Engineer: This site asks a binder to cover small and oily helical side chains while satisfying the charges and backbone groups around them. The target is the Cryptic loci regulator 2 N-terminal domain-containing protein from Aureobasidium, and the design is a 65-residue minibinder.

Target: MAQPRLQLDLSRLTSDGTTLGPSRRIYYPLADSHMLKLLTMRFNESATSVLYWGIEMEFVGALPHGFSEWTHDTSGQGVTINEVFGSPRNIRYRSGSHFLGHVEEIMRANENTIRVQIQNYQPNNAQNNSQMHVQNTAINCGC

Starting binder: SISFRDLVRRYRRTLRDYRRARYELAHPDDDYDRSYAAFTARYYRGELRLFRRLIRRKRRERAAA

Predicted complex (target, then binder):
């Protein structure tokens, strides 16, 4: 059975992004979906996902507020360099692996929100939880 | 669950990335590259520590089987 993933919308987390983009006209904006896919892949291969979060995730929606990915048109040779802007430390991230470190900082700052989503997550697989029908207390509608 | 082979593969890739970041930190092209390399090296060092914990745990599980 495929193991389903918790879908986490990064744009709903409290973020430290500055909304600042590149100042040079050589940059063009990209849709967030490319970086979200890269972050998903790297997160699920990280040790942090296994030891700290204990769950695989799918990053959906948009990048954290104030971050944006841009492409750098360097030569017209089809060579693209993608960079993520918005860091309050003015770091431009050039790969999903590099930006993942900052995304994980954002996730830890939102730990309570994410832990609630993990707790409410119900995969297709049988799960070891307290759902084993011992709390069939009828909240009856006497309607 | 993650296999021992997959853990070692991920650890080796992370070690390569850490070594690359450490090399860049020692040979920066400019001040921006230095801070970027330092951030990246710190991140991968943390990941390496966690992978070593996972590998030790997986070895104990296999020995107990």
């Amino acid at each position: 059975m495929a193991q389903p993933r918790l879908q986490l919308d990064l744009s709903r987390l409290t973020s430290d992004g500055t909304t600042l983009g590149p100042s040079r006209r050589i940059y063009y904006p990209l849709a967030d979906s490319h970086m979200l896919k890269l972050l998903t892949m790297r997160f699920n291969e990280s040790a942090t996902s296994v030891l700290y979060w204990g769950i695989e995730m799918e990053f959906v929606g948009a990048l954290p507020h104030g971050f944006s990915e841009w492409t750098h048109d360097t030569s017209g040779q089809g060579v693209t360099i993608n960079e993520v802007f918005g860091s309050p430390r003015n770091i431009r991230y050039r790969s999903g692996s590099h930006f993942l470190g900052h995304v994980e900082e954002i996730m830890r700052a939102n730990e309570n929100t994410i832990r609630v989503q993990i707790q409410n997550y119900q995969p297709n697989n049988a799960q070891n939880n307290s759902q084993m029908h011992v709390q069939n207390t009828a909240i009856n509608c006497g309607c | 669950s993650i296999s021992f082979r997959d853990l070692v593969r991920r650890y080796r890739r992370t070690l390569r990335d850490y070594r690359r970041a450490r090399y860049e930190l020692a040979h920066p092209d400019d001040d921006y590259d230095r801070s970027y390399a330092a951030f990246t090296a710190r991140y991968y060092r943390g990941e390496l520590r966690l992978f070593r914990r996972l590998i030790r745990r997986k070895r104990r599980e296999r020995a107990a089987a």

Analyst: All structures and outcomes here are computed rather than measured, so real binding may differ.

Engineer: Suppose someone swaps in Y36M, Y44D, E47D and L50Q, all on the binder's second helix. Is that an upgrade?

Analyst: No, a large predicted downgrade, with no reliable placement on the target. Originally, binder Tyr36 hydrogen-bonds to target His98, binder Glu47 to target Ala47 and Thr48, and binder Leu50 covers target Ala47, Thr48 and Leu51. Binder Tyr44 makes little contact. No single mutation can be blamed.

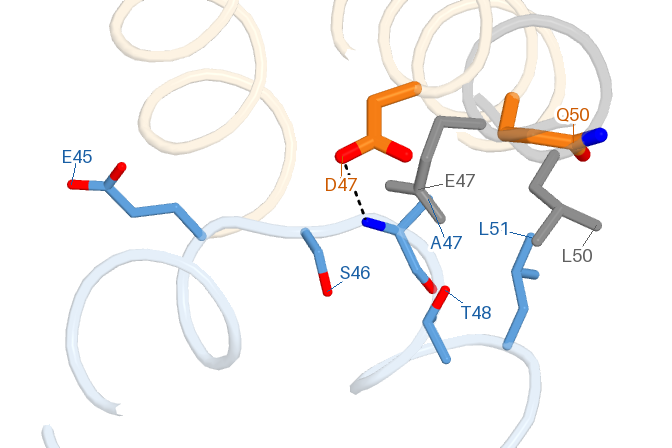
E47D and L50Q near target Ala47, Thr48 and Leu51, with old side chains gray, new ones orange and target residues blue. Dashes in these pictures mark polar contacts in a single prediction; the discussion ignores those that don't recur across predictions.

Engineer: Would Y43F make the binder better?

Analyst: Probably, yes; predicted binding improves, making this the current lead. Removing the hydroxyl costs a hydrogen bond to target Glu104, but the ring still lies against target Gly101 and Glu104 and adds Leu100. That patch seems to prefer a nonpolar ring.

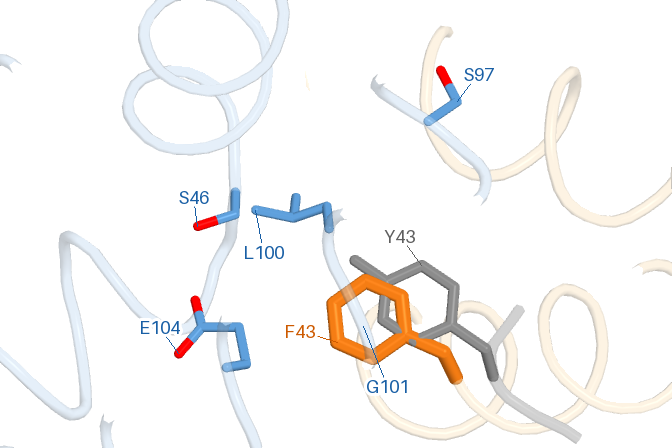
Y43F beside target Leu100, Gly101 and Glu104.

Engineer: Could S35R with R53I give a tighter hold?

Analyst: No, a much looser predicted hold. Binder Arg35 bonds to the backbone of target Asn90, and binder Ile53 meets target Leu51. However, binder Asp17 loses its salt bridge to target Arg42, and ring contacts with target Glu104 and Glu105 disappear, perhaps outweighing the gains.

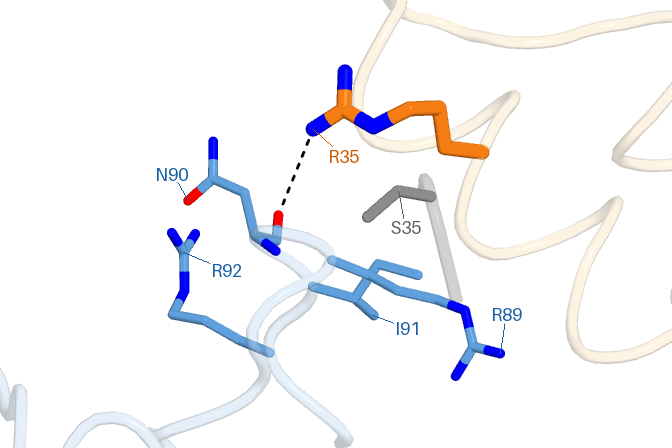
S35R beside target Arg89, Asn90, Ile91 and Arg92.

Engineer: Would I regret ordering R53I alone?

Analyst: Probably; predicted binding gets worse. Isoleucine rests on target Leu51, which arginine only grazes, but binder Phe43 loses contact with target Glu104. The smaller drop suggests that S35R adds to the harm in the previous trial.

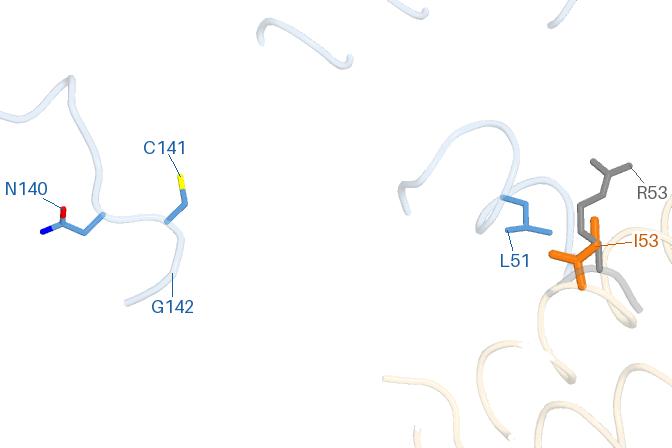
R53I beside target Leu51.

Engineer: How do E47L and R53A alter the interaction?

Analyst: It is predicted to be greatly diminished, with no dependable bound arrangement. Leucine cannot reproduce binder Glu47's hydrogen bonds to the backbone of target Ala47 and Thr48. That is a plausible cause, though R53A may contribute.

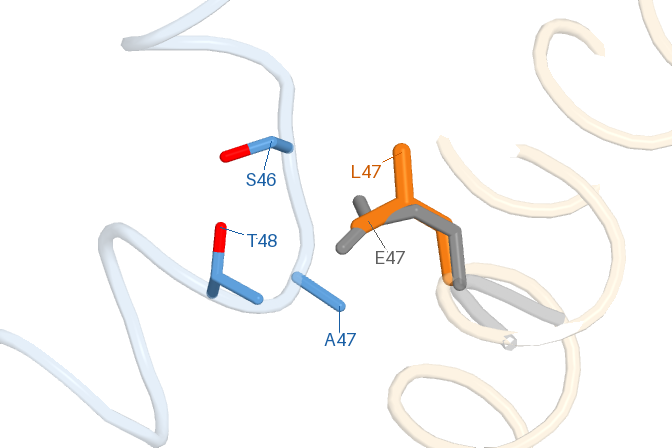
E47L laid onto the earlier design's pose, near target Ser46, Ala47 and Thr48.

Engineer: Would swapping in F43Y and E47Q be an upgrade?

Analyst: No, a steep computed downgrade. Binder Tyr43 regains its bond to target Glu104 but leaves target Leu100. Binder Gln47 bonds to target Ala47 and Thr48, though no longer to the latter's backbone. Undoing Y43F probably explains part of the drop.

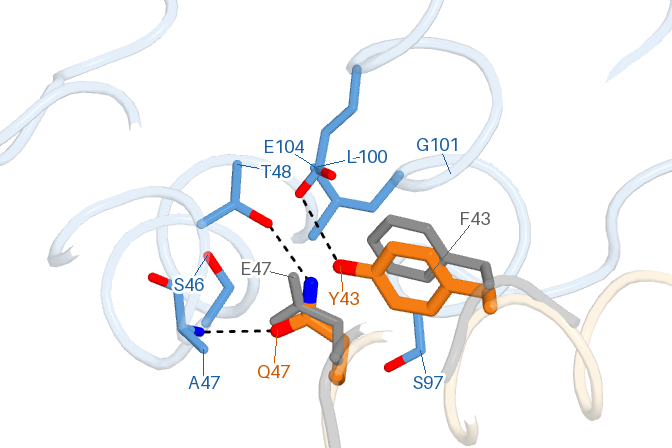
F43Y and E47Q near target Ala47, Thr48, Leu100 and Glu104.

Engineer: Would F39H with R49D improve the binder?

Analyst: Probably not; it looks far worse, and its modelled position is uncertain. Binder Phe39 nestles among target Arg89, Ile91, Tyr93, Gly101, His102 and Glu105, where a smaller, polar histidine may fit poorly. Binder Arg49 has no steady contact, but reversing its charge could also matter.

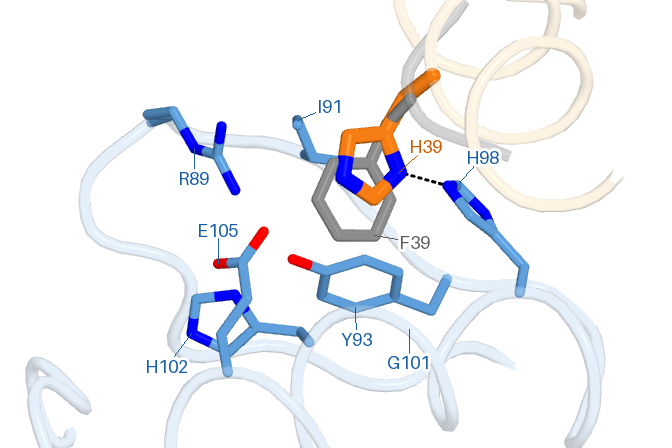
F39H among target Ile91, Tyr93, Gly101 and His102.

Engineer: Could R13D and L50K tighten the hold?

Analyst: No, the expected hold is far looser, with no clear docking. Binder Arg13, on the first helix, forms a salt bridge with target Glu45, which aspartate would tend to repel. Binder Lys50 brings charge to the nonpolar target Ala47 and Leu51. Either could hurt.

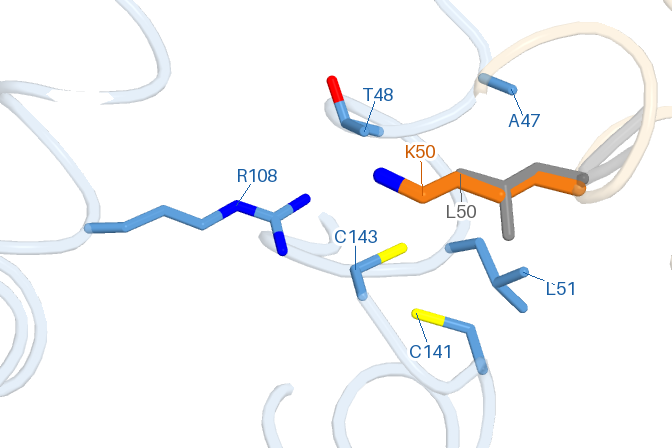
L50K laid onto the earlier design's pose, near target Ala47 and Leu51.

Engineer: Is L50E something I'd regret ordering?

Analyst: Probably; predicted binding gets much worse, and no convincing complex emerges. This mutation isolates binder Leu50, suggesting that target Ala47 and Leu51 favor hydrocarbon cover over a carboxylate, which is costly to remove from water.

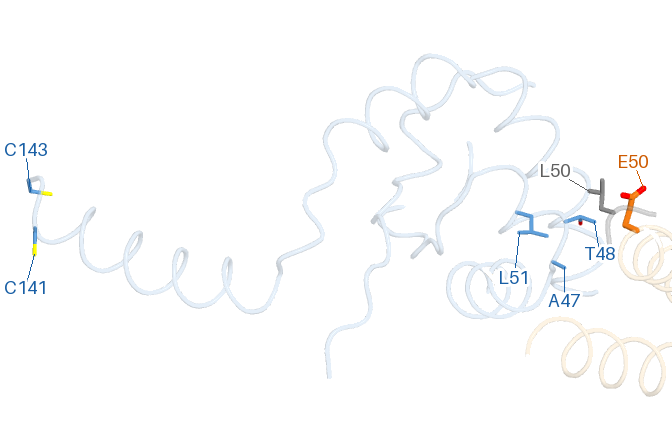
L50E beside target Ala47, Thr48 and Leu51.

Engineer: State how S35Q, F43M, L54S and R57Y alter the interaction.

Analyst: It is sharply diminished in the prediction, leaving the placement unresolved. Binder Phe43 loses its ring, and binder Leu54, which covers target Ala47, Val50 and Leu51, becomes small and polar. Both are suspects, since binder Ser35 and Arg57 only skim the target.

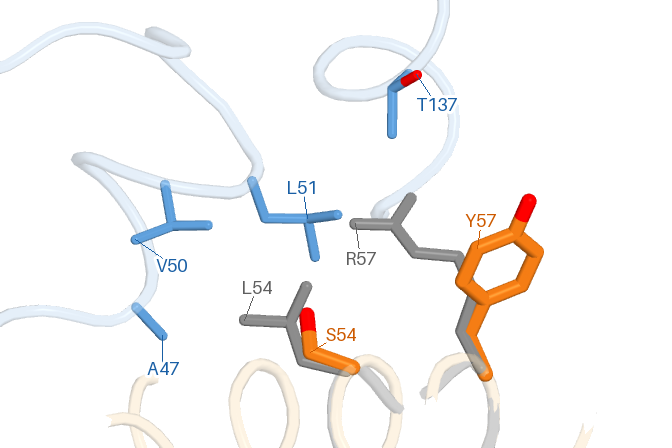
L54S and R57Y laid onto the earlier design's pose, near target Ala47, Val50 and Leu51.

Engineer: Suppose D17N and L50N go in. An upgrade?

Analyst: No, a major predicted downgrade, without a trustworthy pose. Binder Asp17 gives up the charge that pairs with target Arg42, and binder Leu50 again turns polar. The latter echoes L50E, although this trial cannot separate the two.

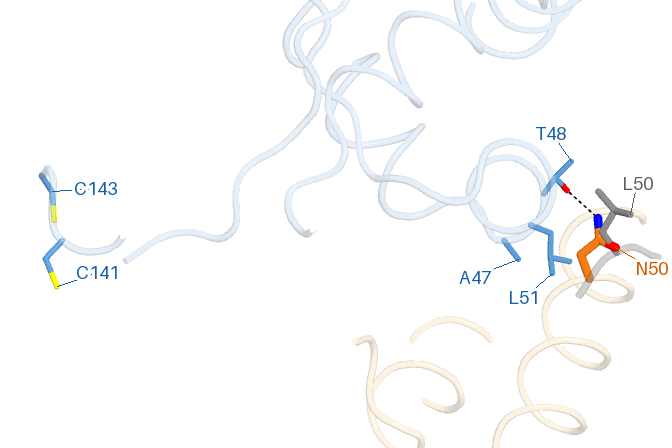
L50N beside target Ala47, Thr48 and Leu51.

Engineer: Would Y32Q, F39M, R53Y and R57E make a better binder?

Analyst: Probably not; it looks much worse, with no settled position predicted. Of the binder residues replaced, only Phe39 has extensive contacts in the current lead. Flexible methionine may be a poor substitute for its flat ring, but the other mutations cloud that inference.

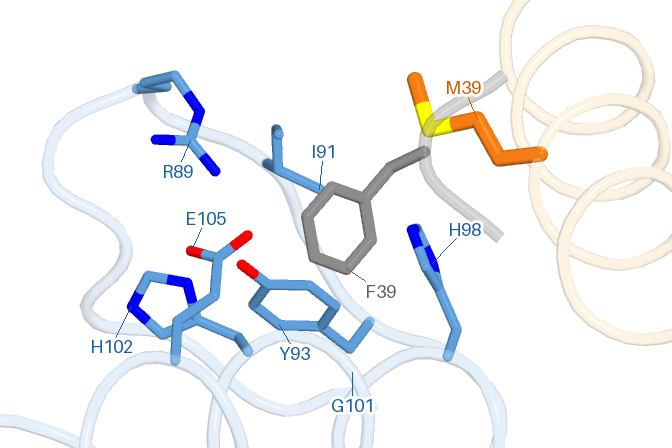
F39M among target Ile91, Tyr93, His102 and Glu105.

Engineer: Could R10Y give a tighter hold?

Analyst: No, a far looser computed hold, and no reliable fit. Binder Arg10, on the first helix, bonds to the backbone of target Asn44 and lies against target Glu45. Tyrosine probably cannot match that geometry, and it offers the acid no positive charge.

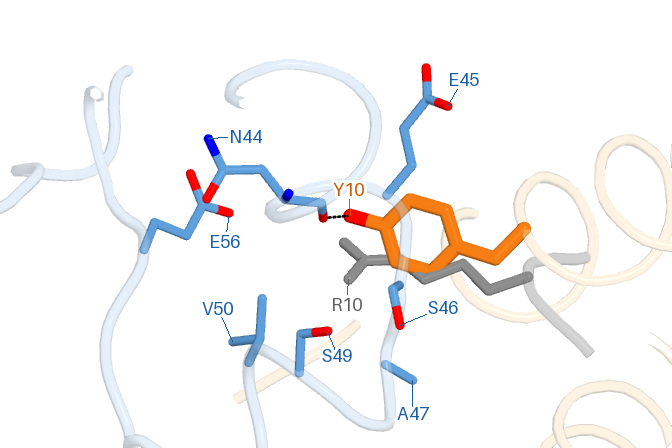
R10Y beside target Asn44 and Glu45.

Engineer: Would I regret ordering Y32S, S35A, Y36S and Y44L together?

Analyst: Not really; predicted binding is about unchanged, so the current lead stays. Binder Ser32 bonds to target Arg92's backbone, binder Ala35 touches target Ile91, and binder Ser36 bonds to target His98. These may offset losing binder Tyr44's bond to target Ser97 and the salt bridge to target Arg42.

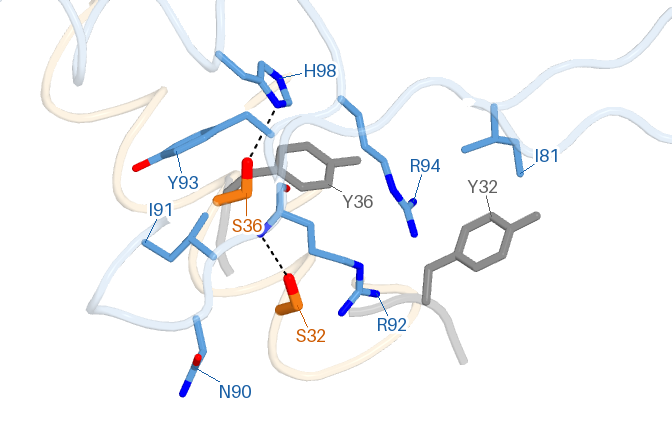
Y36S and Y32S near target Arg92, Arg94 and His98.

Engineer: How do D17L, T40I, R53V and R57M change the interaction?

Analyst: It is expected to weaken greatly. Binder Ile40 keeps threonine's contact with target His98, and binder Val53 meets target Leu51. The salt bridge to target Arg42 goes, but the previous trial tolerates that, so lost ring contacts with target Glu104 and Glu105 may matter more.

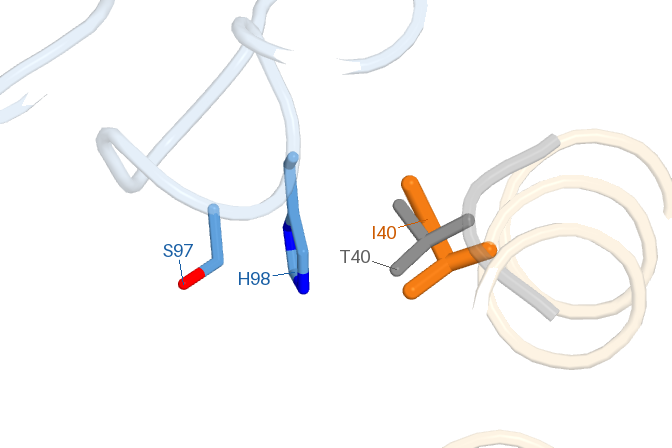
T40I beside target Ser97 and His98.

Engineer: Suppose someone swaps in Y36M and T40V. Is that an upgrade?

Analyst: Yes, a predicted upgrade, and both join Y43F in the current lead. Binder Met36 lies against target Ile91 and His98, where tyrosine meets target Arg94 and His98. Binder Val40 keeps touching that histidine, with a methyl replacing the hydroxyl, and binder Asp33 gains a salt bridge to target Arg94. A less polar surface may suit this spot, though neither mutation earns sole credit.

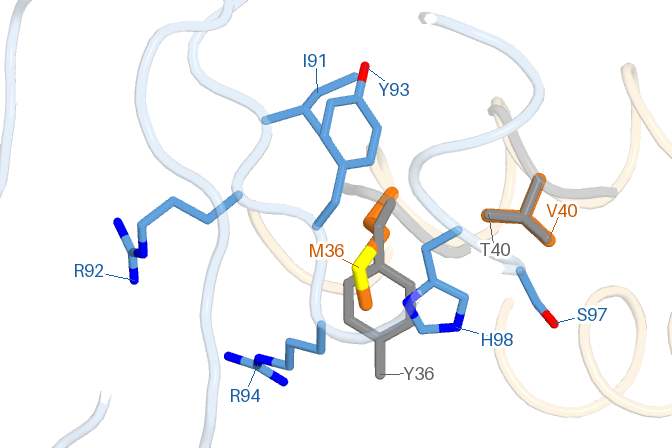
Y36M and T40V near target Ile91, Arg94 and His98.

Engineer: Would F4L, D17E, Y32S and S35R make the binder better?

Analyst: Probably, yes; predicted binding improves, and all four carry forward. Binder Arg35 reaches the loop backbone at target Arg89 and Asn90 and rests on target Ile91, which serine only brushes. Binder Ser32 retains the backbone bond to target Arg92. Binder Glu17 drops the bridge to target Arg42, and binder Leu4 has no steady contact. The new loop bonds may help, but S35R appears harmful alongside R53I, so its value probably depends on context.

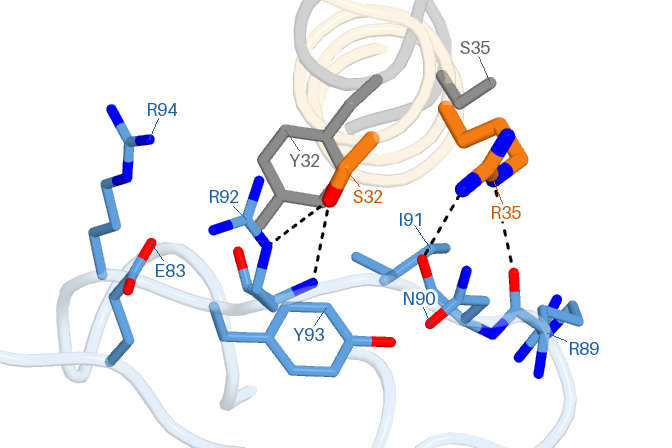
Y32S and S35R near target Arg89, Asn90, Ile91 and Arg92.

Engineer: Which design is best overall?

Analyst: That one, carrying F4L, D17E, Y32S, S35R, Y36M, T40V and Y43F. It is predicted to bind far better than the start, with a confidently modelled interface.

Final binder: SISLRDLVRRYRRTLREYRRARYELAHPDDDSDRRMAAFVARFYRGELRLFRRLIRRKRRERAAA

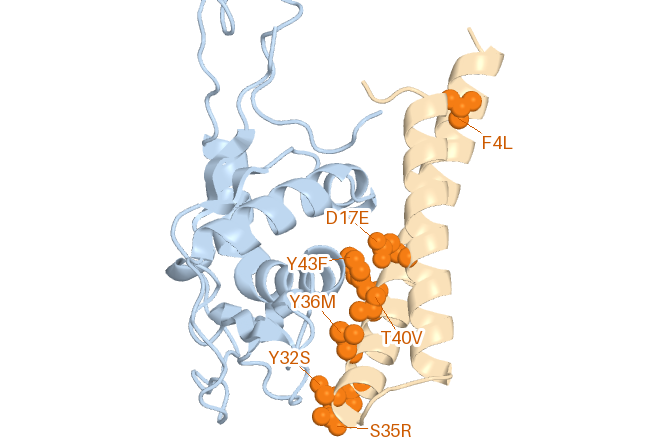
The final complex, with the target pale blue, the binder pale orange and side chains that differ from the start as orange spheres.

Engineer: What does this target want from a binder?

Analyst: The predictions favor a largely nonpolar face on the second helix. That means binder Phe39 and Phe43 as rings over target Gly101, binder Met36 and Val40 against target His98, and binder Leu50 and Leu54 over target Ala47 and Leu51.

Around that face, they favor long polar side chains: binder Arg10 and Arg13 by target Asn44 and Glu45, binder Glu47 at the backbone of target Ala47 and Thr48, and, in the final setting, binder Arg35 along the target's loop.

Single mutations argue against tyrosine at binder positions 10 and 43, glutamate at 50 and isoleucine at 53. Combined mutations suggest, less firmly, avoiding other polar residues at 50 and leaving binder Phe39, Glu47 and Leu54 intact.